Student: What is the target, and which sequence do we start from?

Target, the Pvc16 N-terminal domain-containing protein from Gammaproteobacteria: MLDVALKFLAGEVNAYLKSRTGLTDDIVELNPVVDEAGKYLISDGGVSIVLINMEEETATREQTYEYQYHAGQHIKLQPELKLNLYLMFAANFKLYDQALKYLSHVLTFFQSHKLFTPQSHPALDSSIQRLALDMQSLSFDQLNQVWAYIGGKHLPSVVYKARLIAIQDQSQDGVQPPISIVNMSAGGM
Starting binder, a 63-residue minibinder: SEEEEEEAREEAEALAMELLEEVLEELPDMSPEDAEKLRKIMEQWAEEYMEYLLEERRKERGS

The predicted pose of the binder on its target:
């Protein structure tokens, strides 16, 4: 689920950057490799999306034994799963001003494209009901802590809070009337 | 030096202002909250770019 959401965002930003800059290749990549010292390796000549924090909303699941309910006694869908992902877009280019120009395009993109759903963006996996991006302005101390955690060169960057809402039980897709709902829900997909 | 520091600051602030204007031009209906966040990001970028410019000039003198 997280990997699908992050791959989707990378695809959208790559397409936007190509349209704005004439690039022919993707330059946005997901989560850099972690070296043996536990430091993130951010690739040269690109924009890396780094997951720097994740929190689950305090929403509580009402039931913990969904199979038993679907198998014949009660049909109750799990509540929505809500995640807050803190994503840093870090640009590593030889020309510092070029890095900032790419990041300004990222700002423009997400300011005009704040909400993604499978209905508005068919490339978004259907298990993700809603994906919303909110620009974050971190304090100097917060940025220093992030870069100390990453352990690499302090690069130009921008941070977004991505609010992900996923439906744990799939919709009526593959679910038949009464009896099949029980069976298909047990199948999980 | 002070003169080099001021030149680097002016260059960094000019770039940050240019980027801010470009974003605002394309997105005139930005909320006041988002506009303030954007301004803070541009201030941070200007400070970081100024430090980069000063470091690059230091390397030129050391070579």
């Amino acid at each position: 689920m997280l990997d699908v959401a992050l791959k989707f965002l990378a695809g959208e930003v790559n397409a936007y950057l190509k349209s704005r800059t004439g690039l022919t290749d993707d330059i946005v990549e997901l989560n850099p490799v972690v070296d043996e010292a536990g430091k993130y390796l951010i690739s040269d000549g690109g924009v890396s999306i780094v997951l720097i924090n994740m929190e689950e909303e305090t929403a509580t699941r009402e039931q913990t034994y969904e199979y038993q309910y679907h198998a014949g006694q009660h049909i109750k869908l799990q509540p929505e799963l809500k995640l807050n992902l803190y994503l840093m877009f870090a640009a590593n280019f030889k020309l510092y001003d070029q890095a900032l120009k790419y990041l300004s395009h990222v700002l423009t993109f997400f300011q005009s494209h704040k909400l993604f759903t499978p209905q508005s963006h068919p490339a978004l996996d259907s298990s993700i009901q809603r994906l919303a991006l909110d620009m974050q302005s971190l304090s100097f101390d917060q940025l220093n802590q992030v870069w100390a955690y990453i352990g690499g060169k302090h690069l130009p960057s921008v941070v977004y809070k991505a609010r992900l809402i996923a439906i744990q039980d799939q919709s009526q897709d593959g679910v038949q009337p009464p009896i099949s709902i029980v069976n298909m829900s047990a199948g999980g997909m | 030096s002070e003169e080099e520091e001021e030149e680097a600051r002016e260059e960094a602030e000019a770039l940050a202002m240019e980027l801010l204007e470009e974003v605002l031009e394309e997105l005139p209906d930005m909320s006041p909250e988002d506009a303030e966040k954007l301004r803070k990001i541009m201030e941070q970028w200007a400070e970081e770019y100024m430090e980069y410019l000063l470091e690059e000039r230091r390397k030129e003198r050391g070579s």

Tutor: Everything we discuss, structures and outcomes alike, is computed; no assay stands behind any of it. In the model, two binder helices and the loop between them sit on the target. Helix 1 faces target residues R20, D97, L100 and K101. The loop lies over T108, Q111 and S112. Helix 2 runs past M135 and S137, then L103 and L107, and ends near Y96. The site is a greasy strip edged with charged and polar groups.

Student: Start with the loop. Binder L27 touches the target's T108, Q111 and S112. Hypothetically, would L27M make this binder worse at binding the target or better?

Tutor: Neither better nor worse, by prediction, so the parent sequence stays as it is. M27 keeps Q111 and S112 but loses T108. Both side chains are greasy and similar in size, which probably explains the small effect.

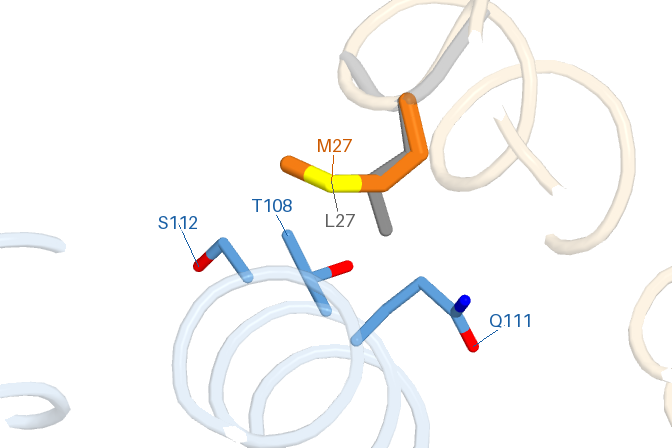
Close-up of L27M, with the old side chain in gray, the new one in orange and target residues T108, Q111 and S112 in blue. Throughout, dashed lines are the polar contacts of just the one model drawn; only those that persist from model to model count as bonds in the text.

Student: Same position, same old contacts, but now L27F. Is the effect on binding increased, decreased or unchanged?

Tutor: Increased, in the predictions, and F27 joins the parent sequence. It touches the same three target residues, and binder V23 now reaches T108 too. A larger aromatic ring may fill this spot better, though the contacts alone hardly account for the gain.

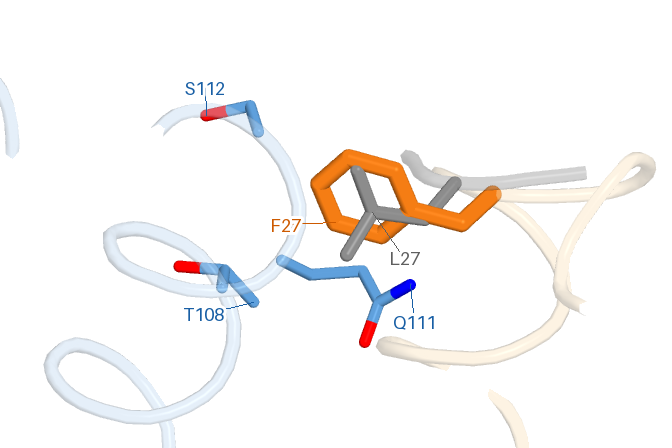
Close-up of L27F beside target residues T108, Q111 and S112.

Student: Next is E26Q/L38I/K40Y/Y49W. E26 has a salt bridge with the target's R20, L38 just grazes L107 and M135, K40 lies on S137, and Y49 covers Y96 and L100. Tell me plainly whether this helps or harms binding.

Tutor: Harms, according to the model, so the parent sequence is kept. Q26 has only faint contacts left, and W49 loses L100. I38 does settle on L107, and Y40 gains L138, including a hydrogen bond to its backbone. Neutral Q26 can't form a salt bridge, which may contribute, but four mutations together leave the blame shared.

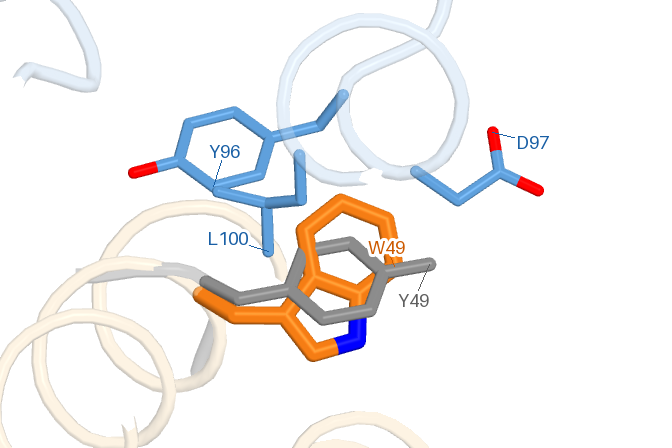
Close-up of Y49W beside target residues Y96, D97 and L100.

Student: E48 on helix 2 has only slight contact with the target's Y96 and P156. What would you expect E48M to do to the strength of binding, if anything?

Tutor: Probably nothing; it is predicted to rank level with the parent sequence, which doesn't change. M48 does rest on H154, and binder Q44 gains a hydrogen bond to the backbone of L138. Why those extra contacts bring no visible benefit isn't clear from the model.

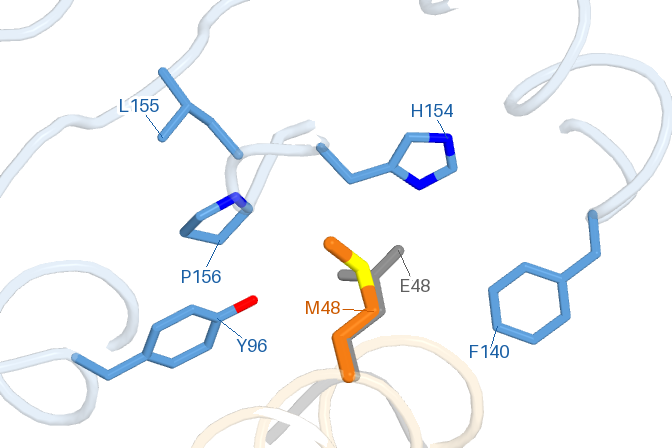
Close-up of E48M beside target residues Y96, F140, H154, L155 and P156.

Student: On helix 1, L15 lies against the target's D97. Is L15S an upgrade over the parent sequence for binding?

Tutor: No, it's a predicted downgrade, and L15 stays. S15 has no lasting contact with the target, V23 loses T108, and W45 loses S104. Serine is small and polar, so it probably can't replace the surface that leucine covered.

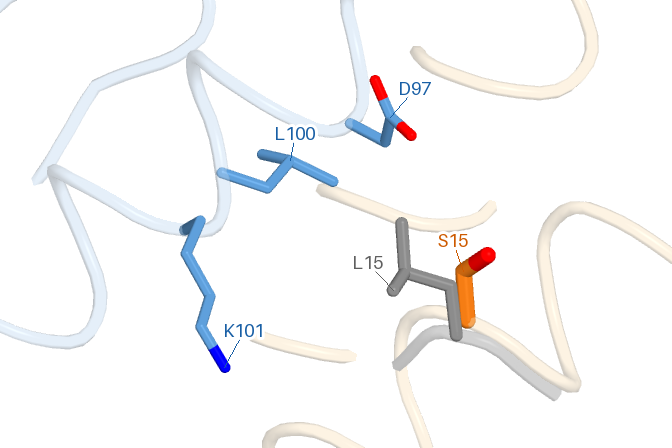
Close-up of L15S beside target residues D97, L100 and K101.

Student: W45 looks central: it touches the target's L100, L103, S104 and L107, and hydrogen-bonds to the backbone of S157. Does W45F improve the affinity of this binder for the target?

Tutor: No, predicted affinity is steady, and the parent sequence keeps W45. F45 holds L100 and L103 and picks up V158, but gives up S104, L107 and the hydrogen bond. Binder I41 moves onto L107. The retained aromatic ring probably preserves most of what matters here.

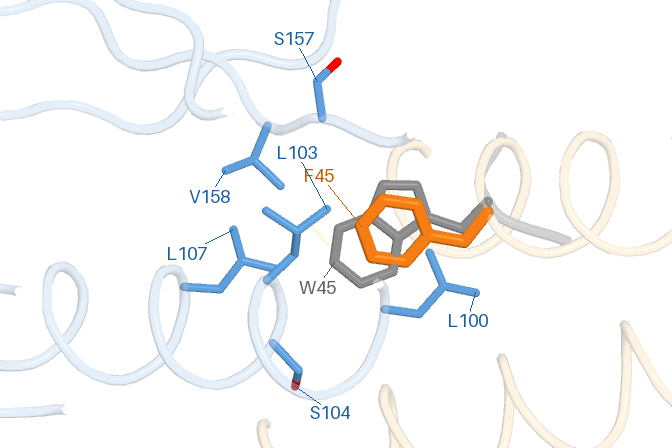
Close-up of W45F beside target residues L100, L103, S104, L107, S157 and V158.

Student: Now L19E/Q44W/E48F/Y49W. L19 sits on the target's L100 and K101, Q44 on L143, and Y49 on Y96 and L100, while E48 touches little. Hypothetically, does this make binding worse or better?

Tutor: Much worse, as predicted, so none of it is carried forward. The model finds no dependable placement for this variant, so its new contacts can't be read. A charge in place of greasy L19 is a plausible problem, but three bulky aromatic swaps came with it.

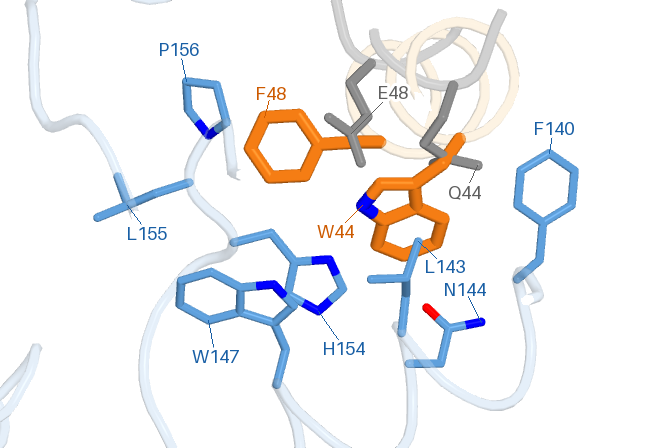
Close-up of Q44W and E48F beside target residues F140, L143, N144, W147, H154, L155 and P156.

Student: Take F27A/M30H/D34F/I41V. F27 covers the target's T108, Q111 and S112; M30 touches Q111; D34 hydrogen-bonds to Q111, bridges to K114 and touches M135; I41 lies on M135 and S137. Is binding increased, decreased or unchanged?

Tutor: Decreased, by prediction, and the parent sequence holds. A27 reaches only Q111, H30 and V41 make weak contacts, and F34 touches Q111 and M135 without the salt bridge. Phenylalanine has no charge to offer K114, and alanine is far smaller than the ring it replaces. Either could contribute; the variant can't separate them.

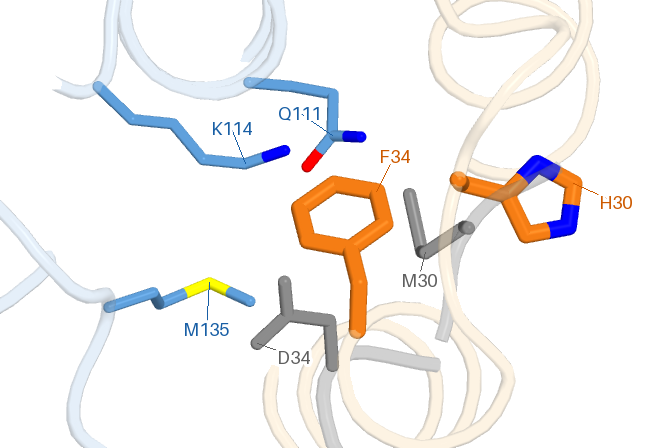
Close-up of D34F and M30H beside target residues Q111, K114 and M135.

Student: And L19V/E26R/K37L/K40R? L19 contacts the target's L100 and K101, E26 pairs with R20, K37 hydrogen-bonds to the backbone of M135 and also touches S137, and K40 lies on S137. Does it help or harm?

Tutor: Harms, and severely, in the predictions; the parent sequence remains. No trustworthy pose emerges, so there are no new contacts to interpret. E26R would set positive charge against positive R20, a likely source of trouble, though not one isolated here.

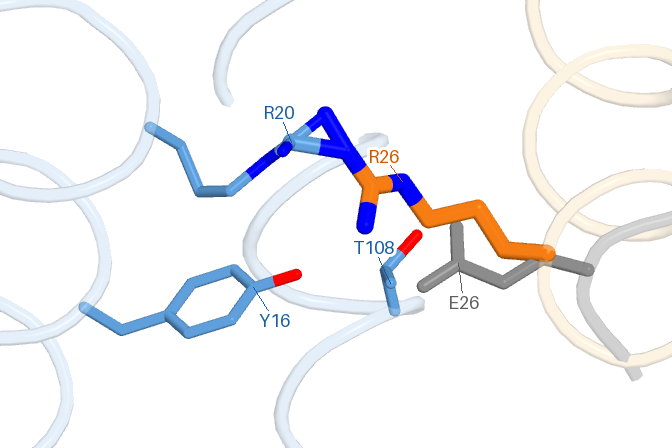
Close-up of E26R beside target residues Y16, R20 and T108.

Student: Consider F27T/D34W/K37S/Y52V. F27, D34 and K37 have the contacts we've covered, and Y52 touches the target's Y96 and hydrogen-bonds to the backbone of K94. What happens to the strength of binding?

Tutor: It probably weakens a great deal, so the parent sequence is unchanged. T27 loses S112, S37 keeps only M135, and V52 keeps only Y96. W34 gains L107 and still hydrogen-bonds to Q111, but the salt bridge with K114 is gone. Several polar links vanish at once, which likely hurts, with no single culprit identified.

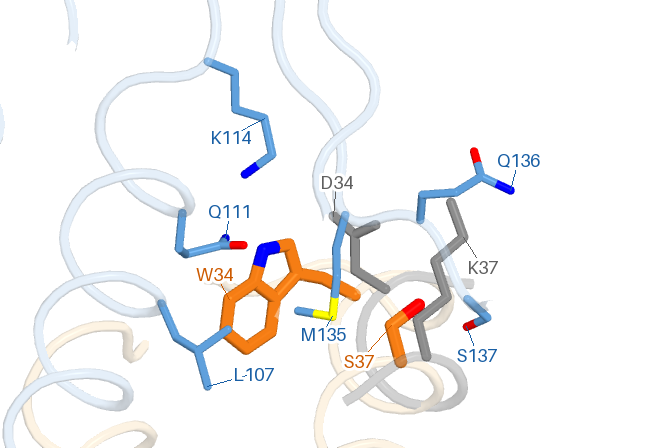
Close-up of D34W and K37S beside target residues L107, Q111, K114, M135, Q136 and S137.

Student: Is K37R/K40Y/Q44E/Y49W an upgrade? K37 holds the target's M135 and S137, K40 S137, Q44 L143, and Y49 Y96 and L100.

Tutor: No, it's a steep predicted downgrade, and it's set aside. The binder has no reliable placement, so the contacts can't say why. K37R even keeps the positive charge, so charge at that position isn't an obvious explanation.

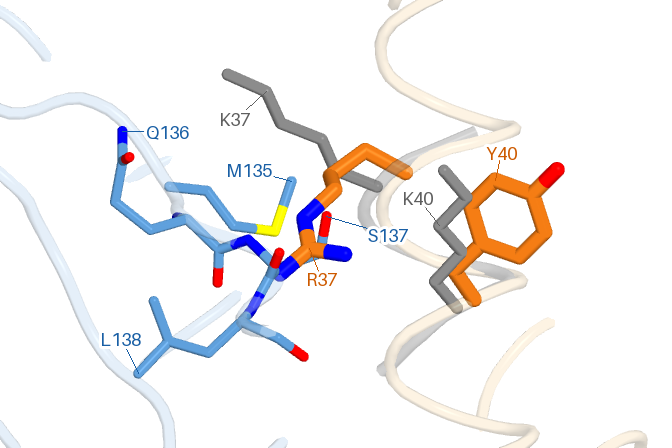
Close-up of K37R and K40Y, laid onto the earlier design's pose, beside target residues M135, Q136, S137 and L138.

Student: E47 has no lasting contact with the target. Does E47Q improve affinity?

Tutor: No, predicted affinity is steady, and E47 stays. Q47 does touch F140. Losing a charge that had no partner on the target probably costs little.

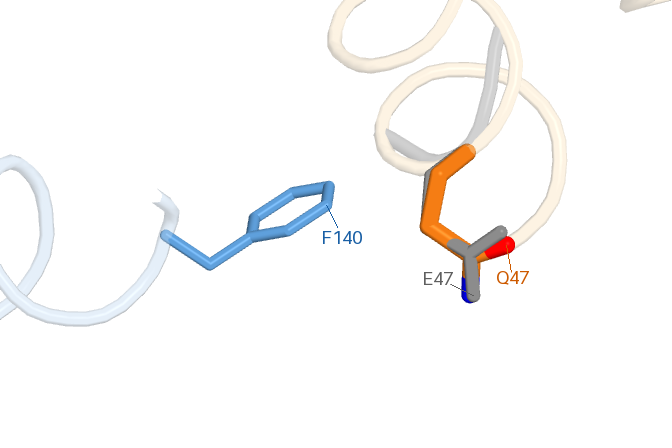
Close-up of E47Q beside target residue F140.

Student: Hypothetically, would L19D alone, replacing the leucine on the target's L100 and K101, make binding worse or better?

Tutor: Far worse, the model predicts, so L19 stays. The pose is no longer dependable. With only one mutation, the blame is clear: a charged, shorter side chain probably can't do leucine's job against L100.

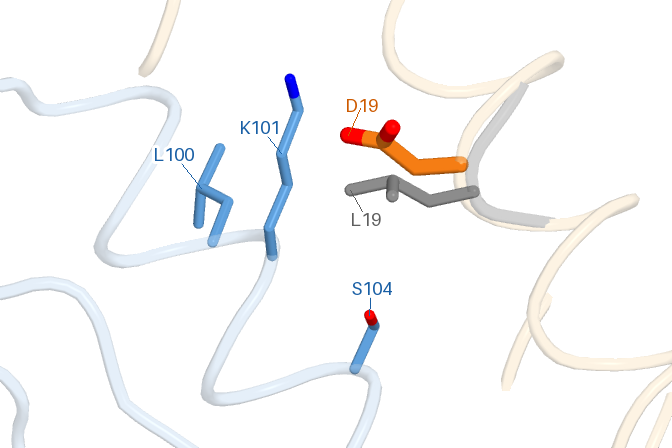
Close-up of L19D, laid onto the earlier design's pose, beside target residues L100, K101 and S104.

Student: Classify E2G/L15Y/W45F/E48M. E2 touches nothing on the target, L15 touches D97, W45 has its broad contacts and S157 hydrogen bond, and E48 only grazes Y96 and P156.

Tutor: Increased, by prediction, and all four mutations enter the parent sequence. Y15 touches D97 and L100 and hydrogen-bonds to the backbone of D97. F45 touches L100, L103 and V158, while M48 covers Y96, H154, L155 and P156. G2 still touches nothing. Binder E22 also gains a salt bridge with K101. W45F and E48M each looked neutral alone, so the gain may come from Y15 or from the combination.

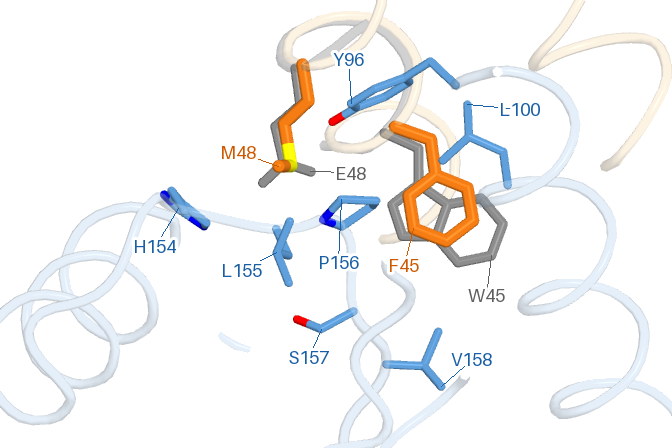
Close-up of W45F and E48M beside target residues Y96, L100, H154, L155, P156, S157 and V158.

Student: F45 now touches the target's L100, L103 and V158. Does F45I help or harm?

Tutor: Harms, with a large predicted loss, so F45 remains. I45 keeps only L100, and Y52 loses its hydrogen bond to the backbone of K94. Isoleucine is greasy but smaller and not aromatic, which probably leaves this spot underfilled.

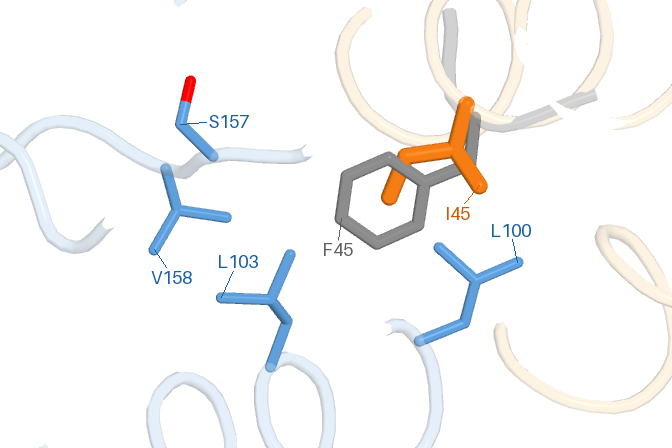
Close-up of F45I beside target residues L100, L103, S157 and V158.

Student: What would you expect Y15F to do, given that Y15 touches the target's D97 and L100 and hydrogen-bonds to D97's backbone?

Tutor: Probably nothing; the predicted ranking is about level, and Y15 stays. F15 adds K101 but can't make the hydrogen bond, and E22's salt bridge with K101 disappears. The ring itself probably does much of the work.

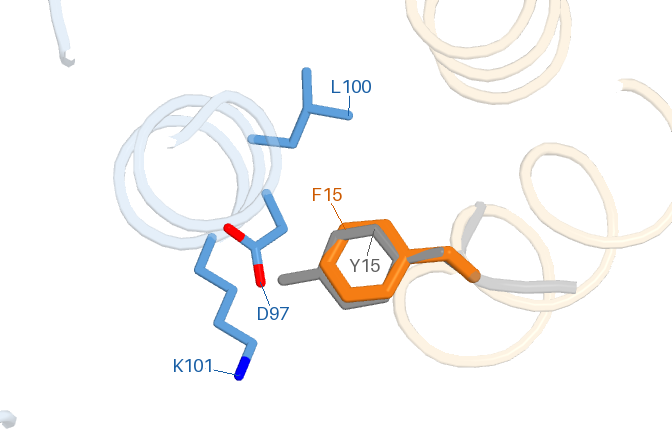
Close-up of Y15F beside target residues D97, L100 and K101.

Student: So which design leads overall?

Tutor: The current parent sequence, carrying E2G/L15Y/L27F/W45F/E48M, is predicted to be far better than the start.

Final binder: SGEEEEEAREEAEAYAMELLEEVLEEFPDMSPEDAEKLRKIMEQFAEMYMEYLLEERRKERGS

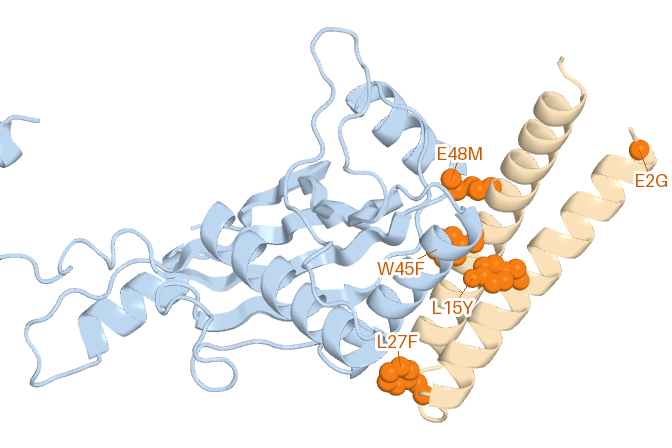
The whole final complex, with the target in pale blue, the binder in pale orange and side chains changed from the start as orange spheres.

Student: What does this target want from a binder?

Tutor: The predictions favor greasy side chains along the middle of the site. Keep leucine at 19, where aspartate alone is ruinous. Put an aromatic at 45: tryptophan and phenylalanine rank alike, and isoleucine fails. At 15, use a large greasy or aromatic residue, not serine. At 27, phenylalanine beats leucine and methionine; alanine and threonine appear only in losing combinations.

Around that core, the predictions favor matched charges: E26 facing the target's R20, and D34 facing K114. Every variant that changed them lost, as did every one that changed K37 or Y49, but always alongside other mutations, so those lessons are tentative. Methionine at 48 is tolerated and adds contacts. Above all, avoid charge at 19, small or polar residues at 15, and loss of the ring at 45.